# Side-chain swaps in a minibinder against RelE

An arginine stands out near the end of one helix of the bacterial addiction module toxin RelE, just beyond a run of small, nonpolar side chains. A 67-residue minibinder lays two helices over this surface and pairs a short strand with a neighboring target strand. All structures here are computed rather than measured, as is every verdict on whether a swap strengthens, weakens or preserves binding.

Target: MTWNLAFYQTPRGERPAAAFVEQLPEPARAEVAALLAALRERGNLLRPPHSKALGDGLFELRSVKHAVRVFYMFLPGQQIVLLDGIVKKRDDIPATVLRRIRLLQSEVMAANRKGGR

Starting binder: QSRISRAAKYVSAAMKVVSKMLKEAKKSKGDKKDKEEKIKALTKLLSALRYLYLILLNLSGRFSQQQ

Computed backbone of the complex, before any changes:
Amino acid sequence: MTWNLAFYQTPRGERPAAAFVEQLPEPARAEVAALLAALRERGNLLRPPHSKALGDGLFELRSVKHAVRVFYMFLPGQQIVLLDGIVKKRDDIPATVLRRIRLLQSEVMAANRKGGR
Amino acid sequence: QSRISRAAKYVSAAMKVVSKMLKEAKKSKGDKKDKEEKIKALTKLLSALRYLYLILLNLSGRFSQQQ
């Protein structure tokens, strides 16, 4: 069973998660590609250490080796939306980053309600 | 678009096969030069497949607000 992965695109046309992945150095980008393939295959069955639940339907895809985090969420119909990513410099995610990602999440939820009839 | 999504599925399957072949090649016994050449080729192939996969995902899937 395969999930549908989509990169969030903002109303201004920006694609934060896609741009982030594209900018990664090749070793990190290659590992993220493998992790995205695993996420597409397993969806909600992807387990630690490669996935971590952050509460309120937000999840992080984790590259421990390269300290990369890609944030994602689930929608009905086996759909996954990739929101944004960071290279983690410390053990925690900065509050400002998490607030930005929660705003992206809320935009997806609002758009899904309008289009989800 | 659905054709691009199907291509991504085939590429991810190829990534699994090549990754398995690479693991097996690293464990293999035999001529050191032949082993090293095979590992090098499979590593290059896997890297190319992973890059292609990202291109296909970027082309096939976006989520945006709708009218």

Each design is built on the reference, meaning the best binder so far, and compared with it. Swaps are always in the binder.

## Design 1: F63I

F63, on the binder's strand, makes backbone hydrogen bonds with target F7 and Q9 and nestles among Y8, L75, V81, V108, A111 and N112. Isoleucine scores below the reference. No reliable pose emerges, but a smaller, branched side chain probably fills this pocket less well.

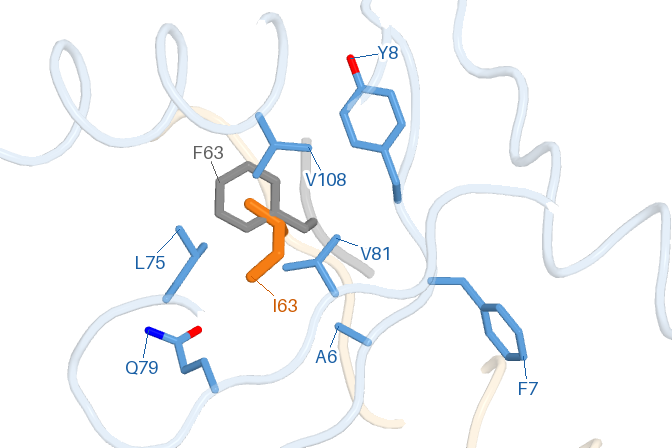
F63I near target Y8, L75, V81 and V108, with the old side chain gray, the new one orange and target residues blue. Dashes in these pictures mark polar contacts in a single prediction; the description keeps to bonds found in a majority of the models.

## Design 2: Y53A, L54F, L57S, F63L

On the binder's second helix, Y53 touches target L36 and A37, L54 meets V21, R29 and A33, and L57 meets L5 and L36. Swapping all three along with the pocket residue F63 has a strongly negative predicted effect. The binder cannot be placed with confidence. Lost nonpolar surface is a plausible cause, though no single swap can be blamed.

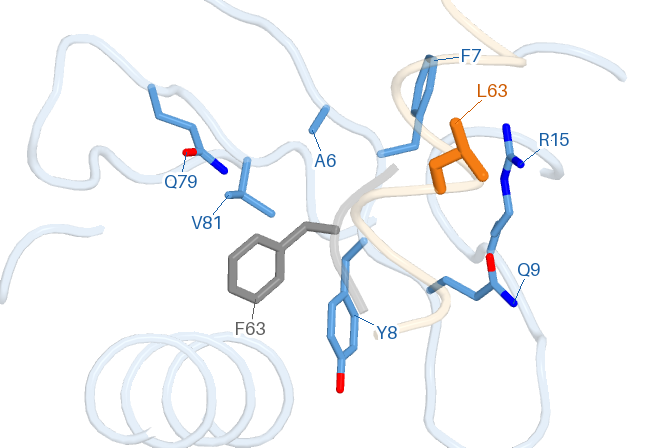
F63L, overlaid on the reference pose, near target F7, Y8, Q9 and V81.

## Design 3: A8D, S12R, L54I, R62K

Binder A8 and S12, on the first helix, graze target R40 and A37 respectively. L54 rests on target V21, R29 and A33, and loop residue R62 lies against the like-charged target R15. The design underperforms in silico. Its pose is uncertain, so contacts cannot say why.

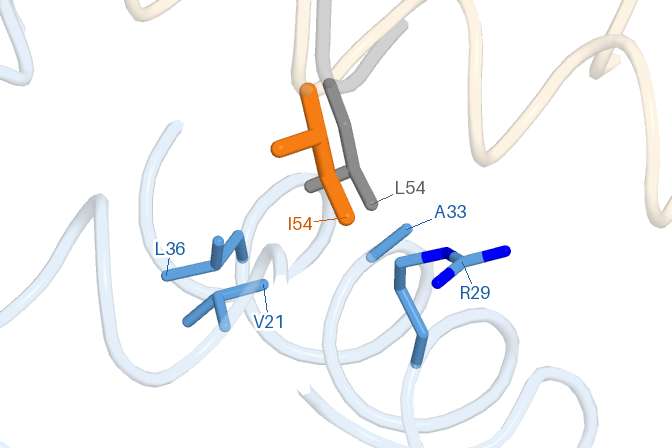
L54I among target V21, R29, A33 and L36.

## Design 4: R50M, L57M, R62D, Q65W

On the second helix, R50 covers target A30 and A33, and L57 touches L5 and L36. Further along, R62 adjoins target R15, and strand residue Q65 meets P11 and A111. Together the swaps are expected to reduce affinity. Aspartate might suit target R15, but without a dependable pose the four effects stay entangled.

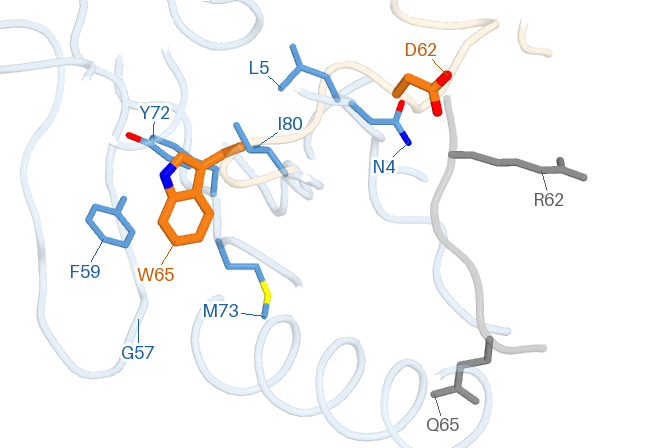
Q65W and R62D, overlaid on the reference pose, with target N4, L5, F59 and Y72.

## Design 5: A8K

Binder A8 only just reaches target R40. Lysine here scores below the reference. The complex is poorly defined, though repulsion between the two positive side chains is a reasonable guess.

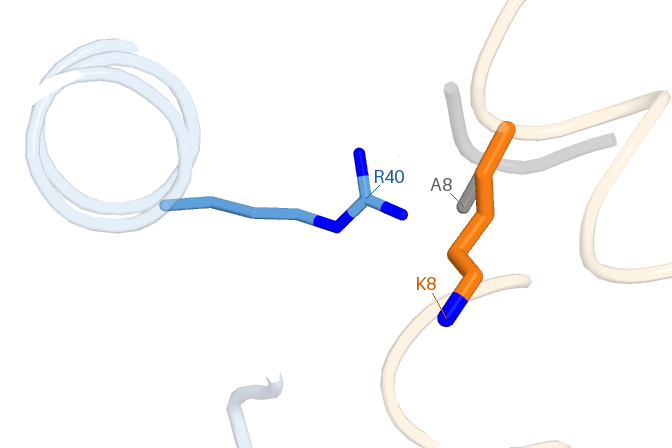
A8K beside target R40.

## Design 6: Y51F

Y51, on the second helix, leans on target R29, and phenylalanine removes only its hydroxyl. The predicted effect is negative. There is no trustworthy pose, and the original packing contact does not explain why the hydroxyl should matter.

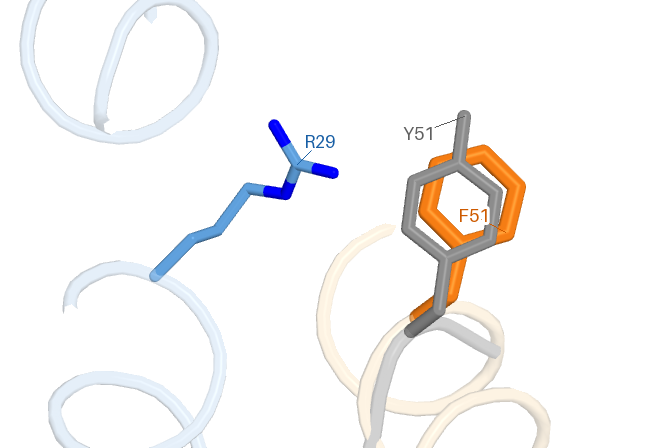
Y51F beside target R29.

## Design 7: F63H

Histidine replaces binder F63 in the pocket lined by target Y8, L75, V81 and V108. It underperforms in silico, and the starting binder remains the reference. Placement is again uncertain. Taken with isoleucine, this suggests that the pocket prefers a ring that is both large and nonpolar.

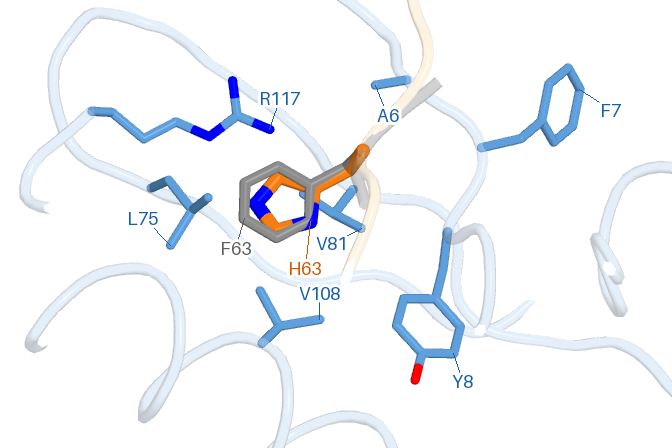
F63H near target Y8, L75, V81 and V108.

## Design 8: A8M

Methionine replaces binder A8, which scarcely contacts target R40. The swap is expected to enhance affinity and is carried forward.

M8 now lies against R40, probably covering the arginine's aliphatic stem without the charge that lysine brings. Binder M15 picks up target A34, and L57 picks up F7. In exchange, binder S5 and G61 lose backbone hydrogen bonds to target R40 and F7, and Y53 leaves L36.

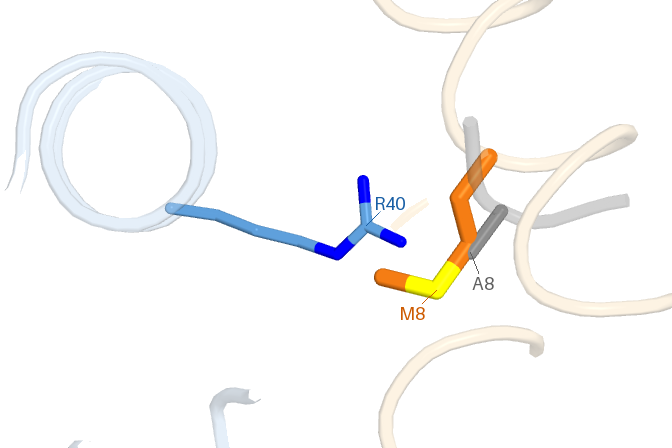
A8M beside target R40.

## Design 9: Y53W

Binder Y53 now rests only on target A37. Tryptophan scores about level with the reference and is not kept. The larger ring reaches target L36 and R40 too, but binder L57 loses L36, so gain and loss may cancel.

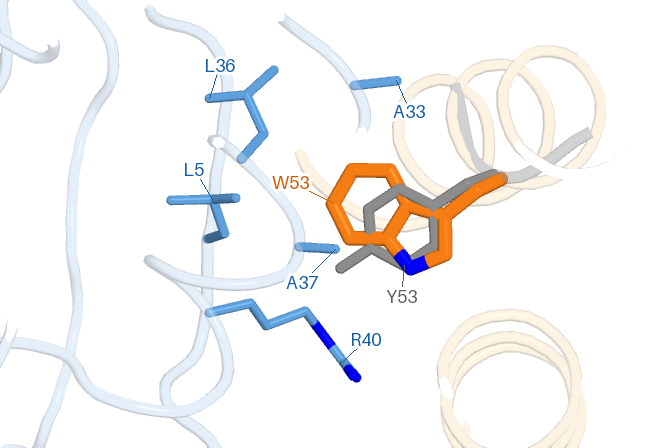
Y53W near target L36, A37 and R40.

## Design 10: R50G

Binder R50 stretches across target A30, A33 and A34, and glycine deletes its side chain. The predicted effect is positive, making this the new reference.

G50 merely brushes target A33, while binder M15 gains A33 and Y53 recovers L36. Binder S47 loses its hydrogen bond to target E26, and L57 loses L36. A bulky, charged residue probably suits this alanine patch poorly, and removing it may let neighbors settle in.

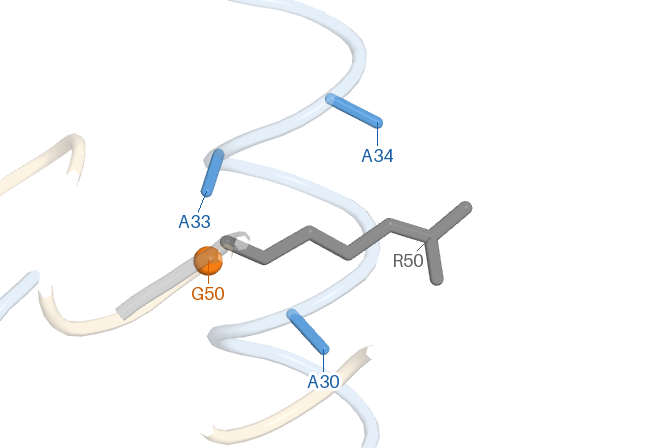
R50G opposite target A30, A33 and A34.

## Design 11: M15L, Y53R, L54F, R62N

Binder M15 covers target A33 and A34, Y53 covers L36 and A37, L54 meets V21, R29 and A33, and R62 now hydrogen-bonds to Q9. The design scores far below the reference, with no convincing pose. Charge at 53 or crowding at 54 could be responsible, but neither is tested alone.

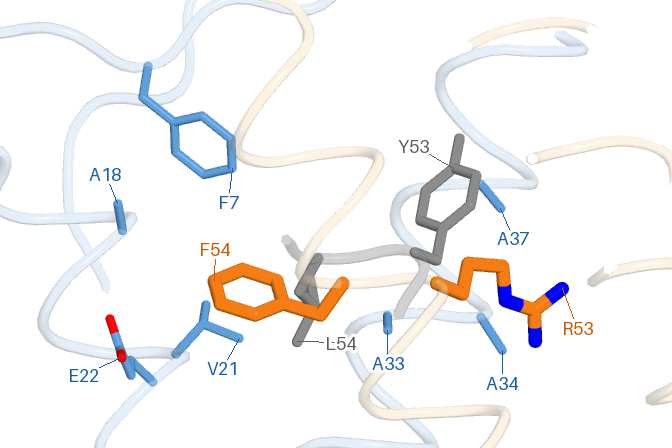
L54F and Y53R near target F7, V21, A33 and A37.

## Design 12: M8L, L57F, N58G, Q65I

Binder M8 touches target R40, and L57 touches L5 and F7. N58 contacts target F7 and hydrogen-bonds to R15, while Q65 hydrogen-bonds to target Y8 and meets P11 and A111. The set is expected to reduce affinity sharply.

L8 retains target R40, and F57 adds A6, L36 and L82. G58 hardly reaches target R15, and I65 keeps its neighbors without the hydrogen bond. Lost polar contacts or extra bulk at 57 might explain the drop.

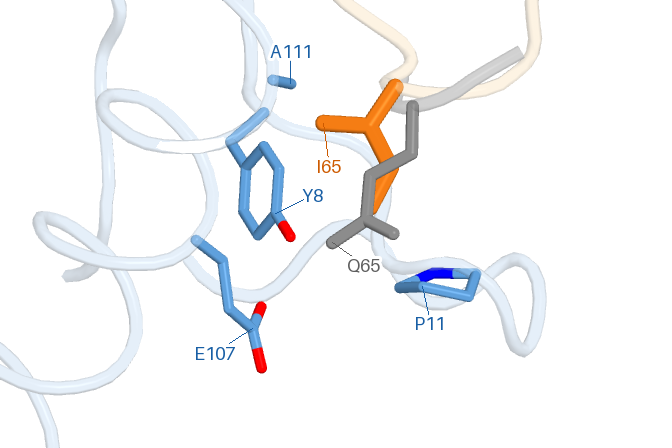
Q65I near target Y8, P11 and A111.

## Design 13: R62M

Binder R62 lies along target Q9 and hydrogen-bonds to it. The predicted effect of methionine is neutral, so arginine stays. M62 contacts target F7, Q9 and R15, and this broader packing may offset the missing hydrogen bond.

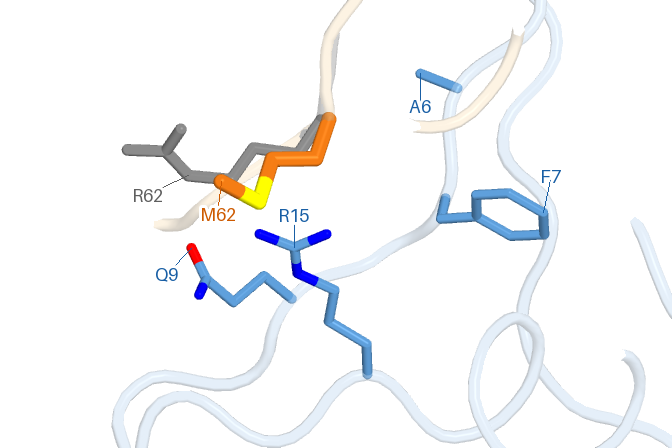
R62M near target F7, Q9 and R15.

## Design 14: L57F

Binder L57, seated against target L5 and F7, now becomes phenylalanine alone. The design underperforms heavily in silico.

The ring adds target A6, L36 and L82, but binder F63 loses its backbone hydrogen bonds to F7 and Q9 and its contact with Y8. The bulk seems to pry the paired strands apart, a cost that extra local packing does not repay. This swap may also account for much of the drop in design 12.

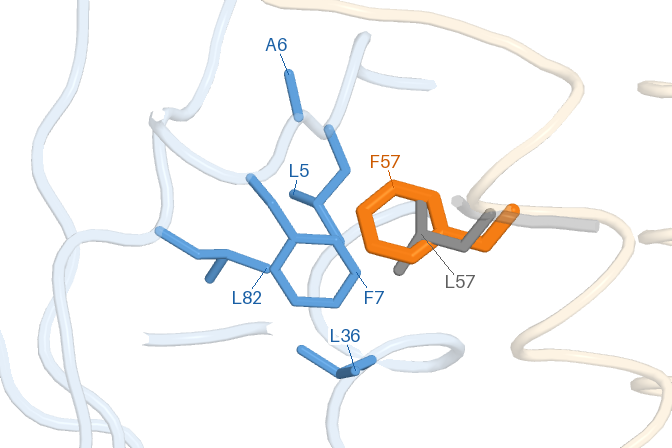
L57F among target L5, A6, F7, L36 and L82.

## Design 15: S47N, Y53W, N58E, S64I

Binder S47 touches target E26, Y53 covers L36 and A37, N58 meets F7 and hydrogen-bonds to R15, and strand residue S64 grazes Q9. The combination scores above the reference, and all four swaps are kept.

N47 stays on target E26, W53 adds A33 and R40, and E58 forms a salt bridge with R15. I64 settles against target Q9, while binder Q65 gains a backbone hydrogen bond to Q9 and packing with Y8. Since Y53W alone is neutral in an earlier background, the salt bridge and longer strand pairing are likelier contributors, though neither is isolated.

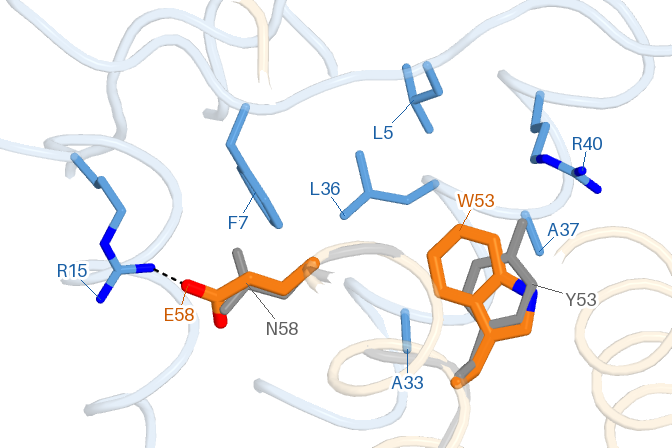
Y53W and N58E near target F7, R15, L36, A37 and R40.

## Design 16: S12A, L45R, S60N, Q65A

Binder S12 skims target A37 and E41. On the second helix, L45 has no consistent partner and S60 just reaches target L5. Q65 lies against target Y8 and P11 and pairs with the backbone of Q9. The swaps are expected to enhance affinity and are retained.

A12 lightly touches target A37, N60 brushes R40, and R45 still lacks a steady partner. A65 preserves the glutamine's contacts, and F63 gains target R117. These small shifts do not clearly explain the improvement.

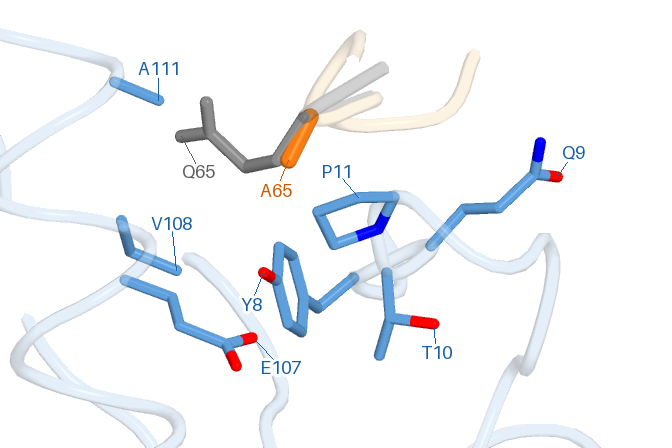
Q65A near target Y8, Q9 and P11.

## What RelE wants from a binder

Design 16 is the overall best and scores far above the start in silico. It carries A8M, S12A, L45R, S47N, R50G, Y53W, N58E, S60N, S64I and Q65A.

Final binder: QSRISRAMKYVAAAMKVVSKMLKEAKKSKGDKKDKEEKIKALTKRLNALGYLWLILLELNGRFIAQQ

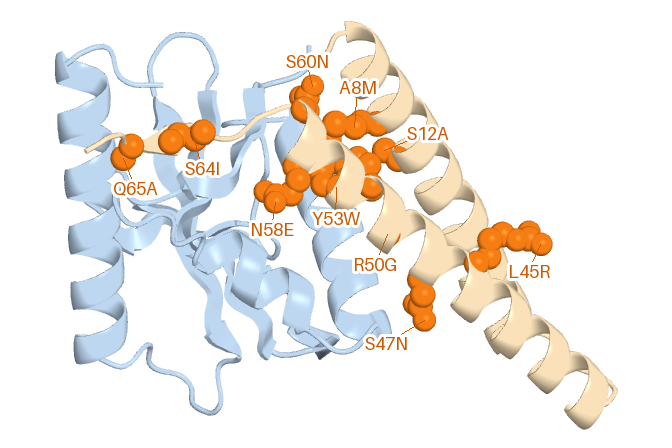
The final complex, with the target pale blue, the binder pale orange and side chains that differ from the start as orange spheres.

The predictions favor a binder strand paired with target F7 and Q9, with phenylalanine at 63 filling the pocket formed by target Y8, L75, V81 and V108. At binder position 65 the hydrogen bond comes from the backbone, and alanine appears sufficient.

On the binder's helices, they favor methionine at 8 against target R40, glycine over arginine at 50 facing the alanine patch, tyrosine at 51 on target R29, and leucine at 57 against target L5 and F7. Position 53 accepts tyrosine or tryptophan, and loop position 62 accepts arginine or methionine. The best design also keeps L54 on target V21 and A33, with salt bridges from K16 and E58 to target E41 and R15, although none of these is tested alone.

The predictions argue against isoleucine or histidine at 63, lysine at 8, and removing the hydroxyl at 51. They weigh heavily against phenylalanine at 57, where added contacts appear to come at the expense of strand pairing.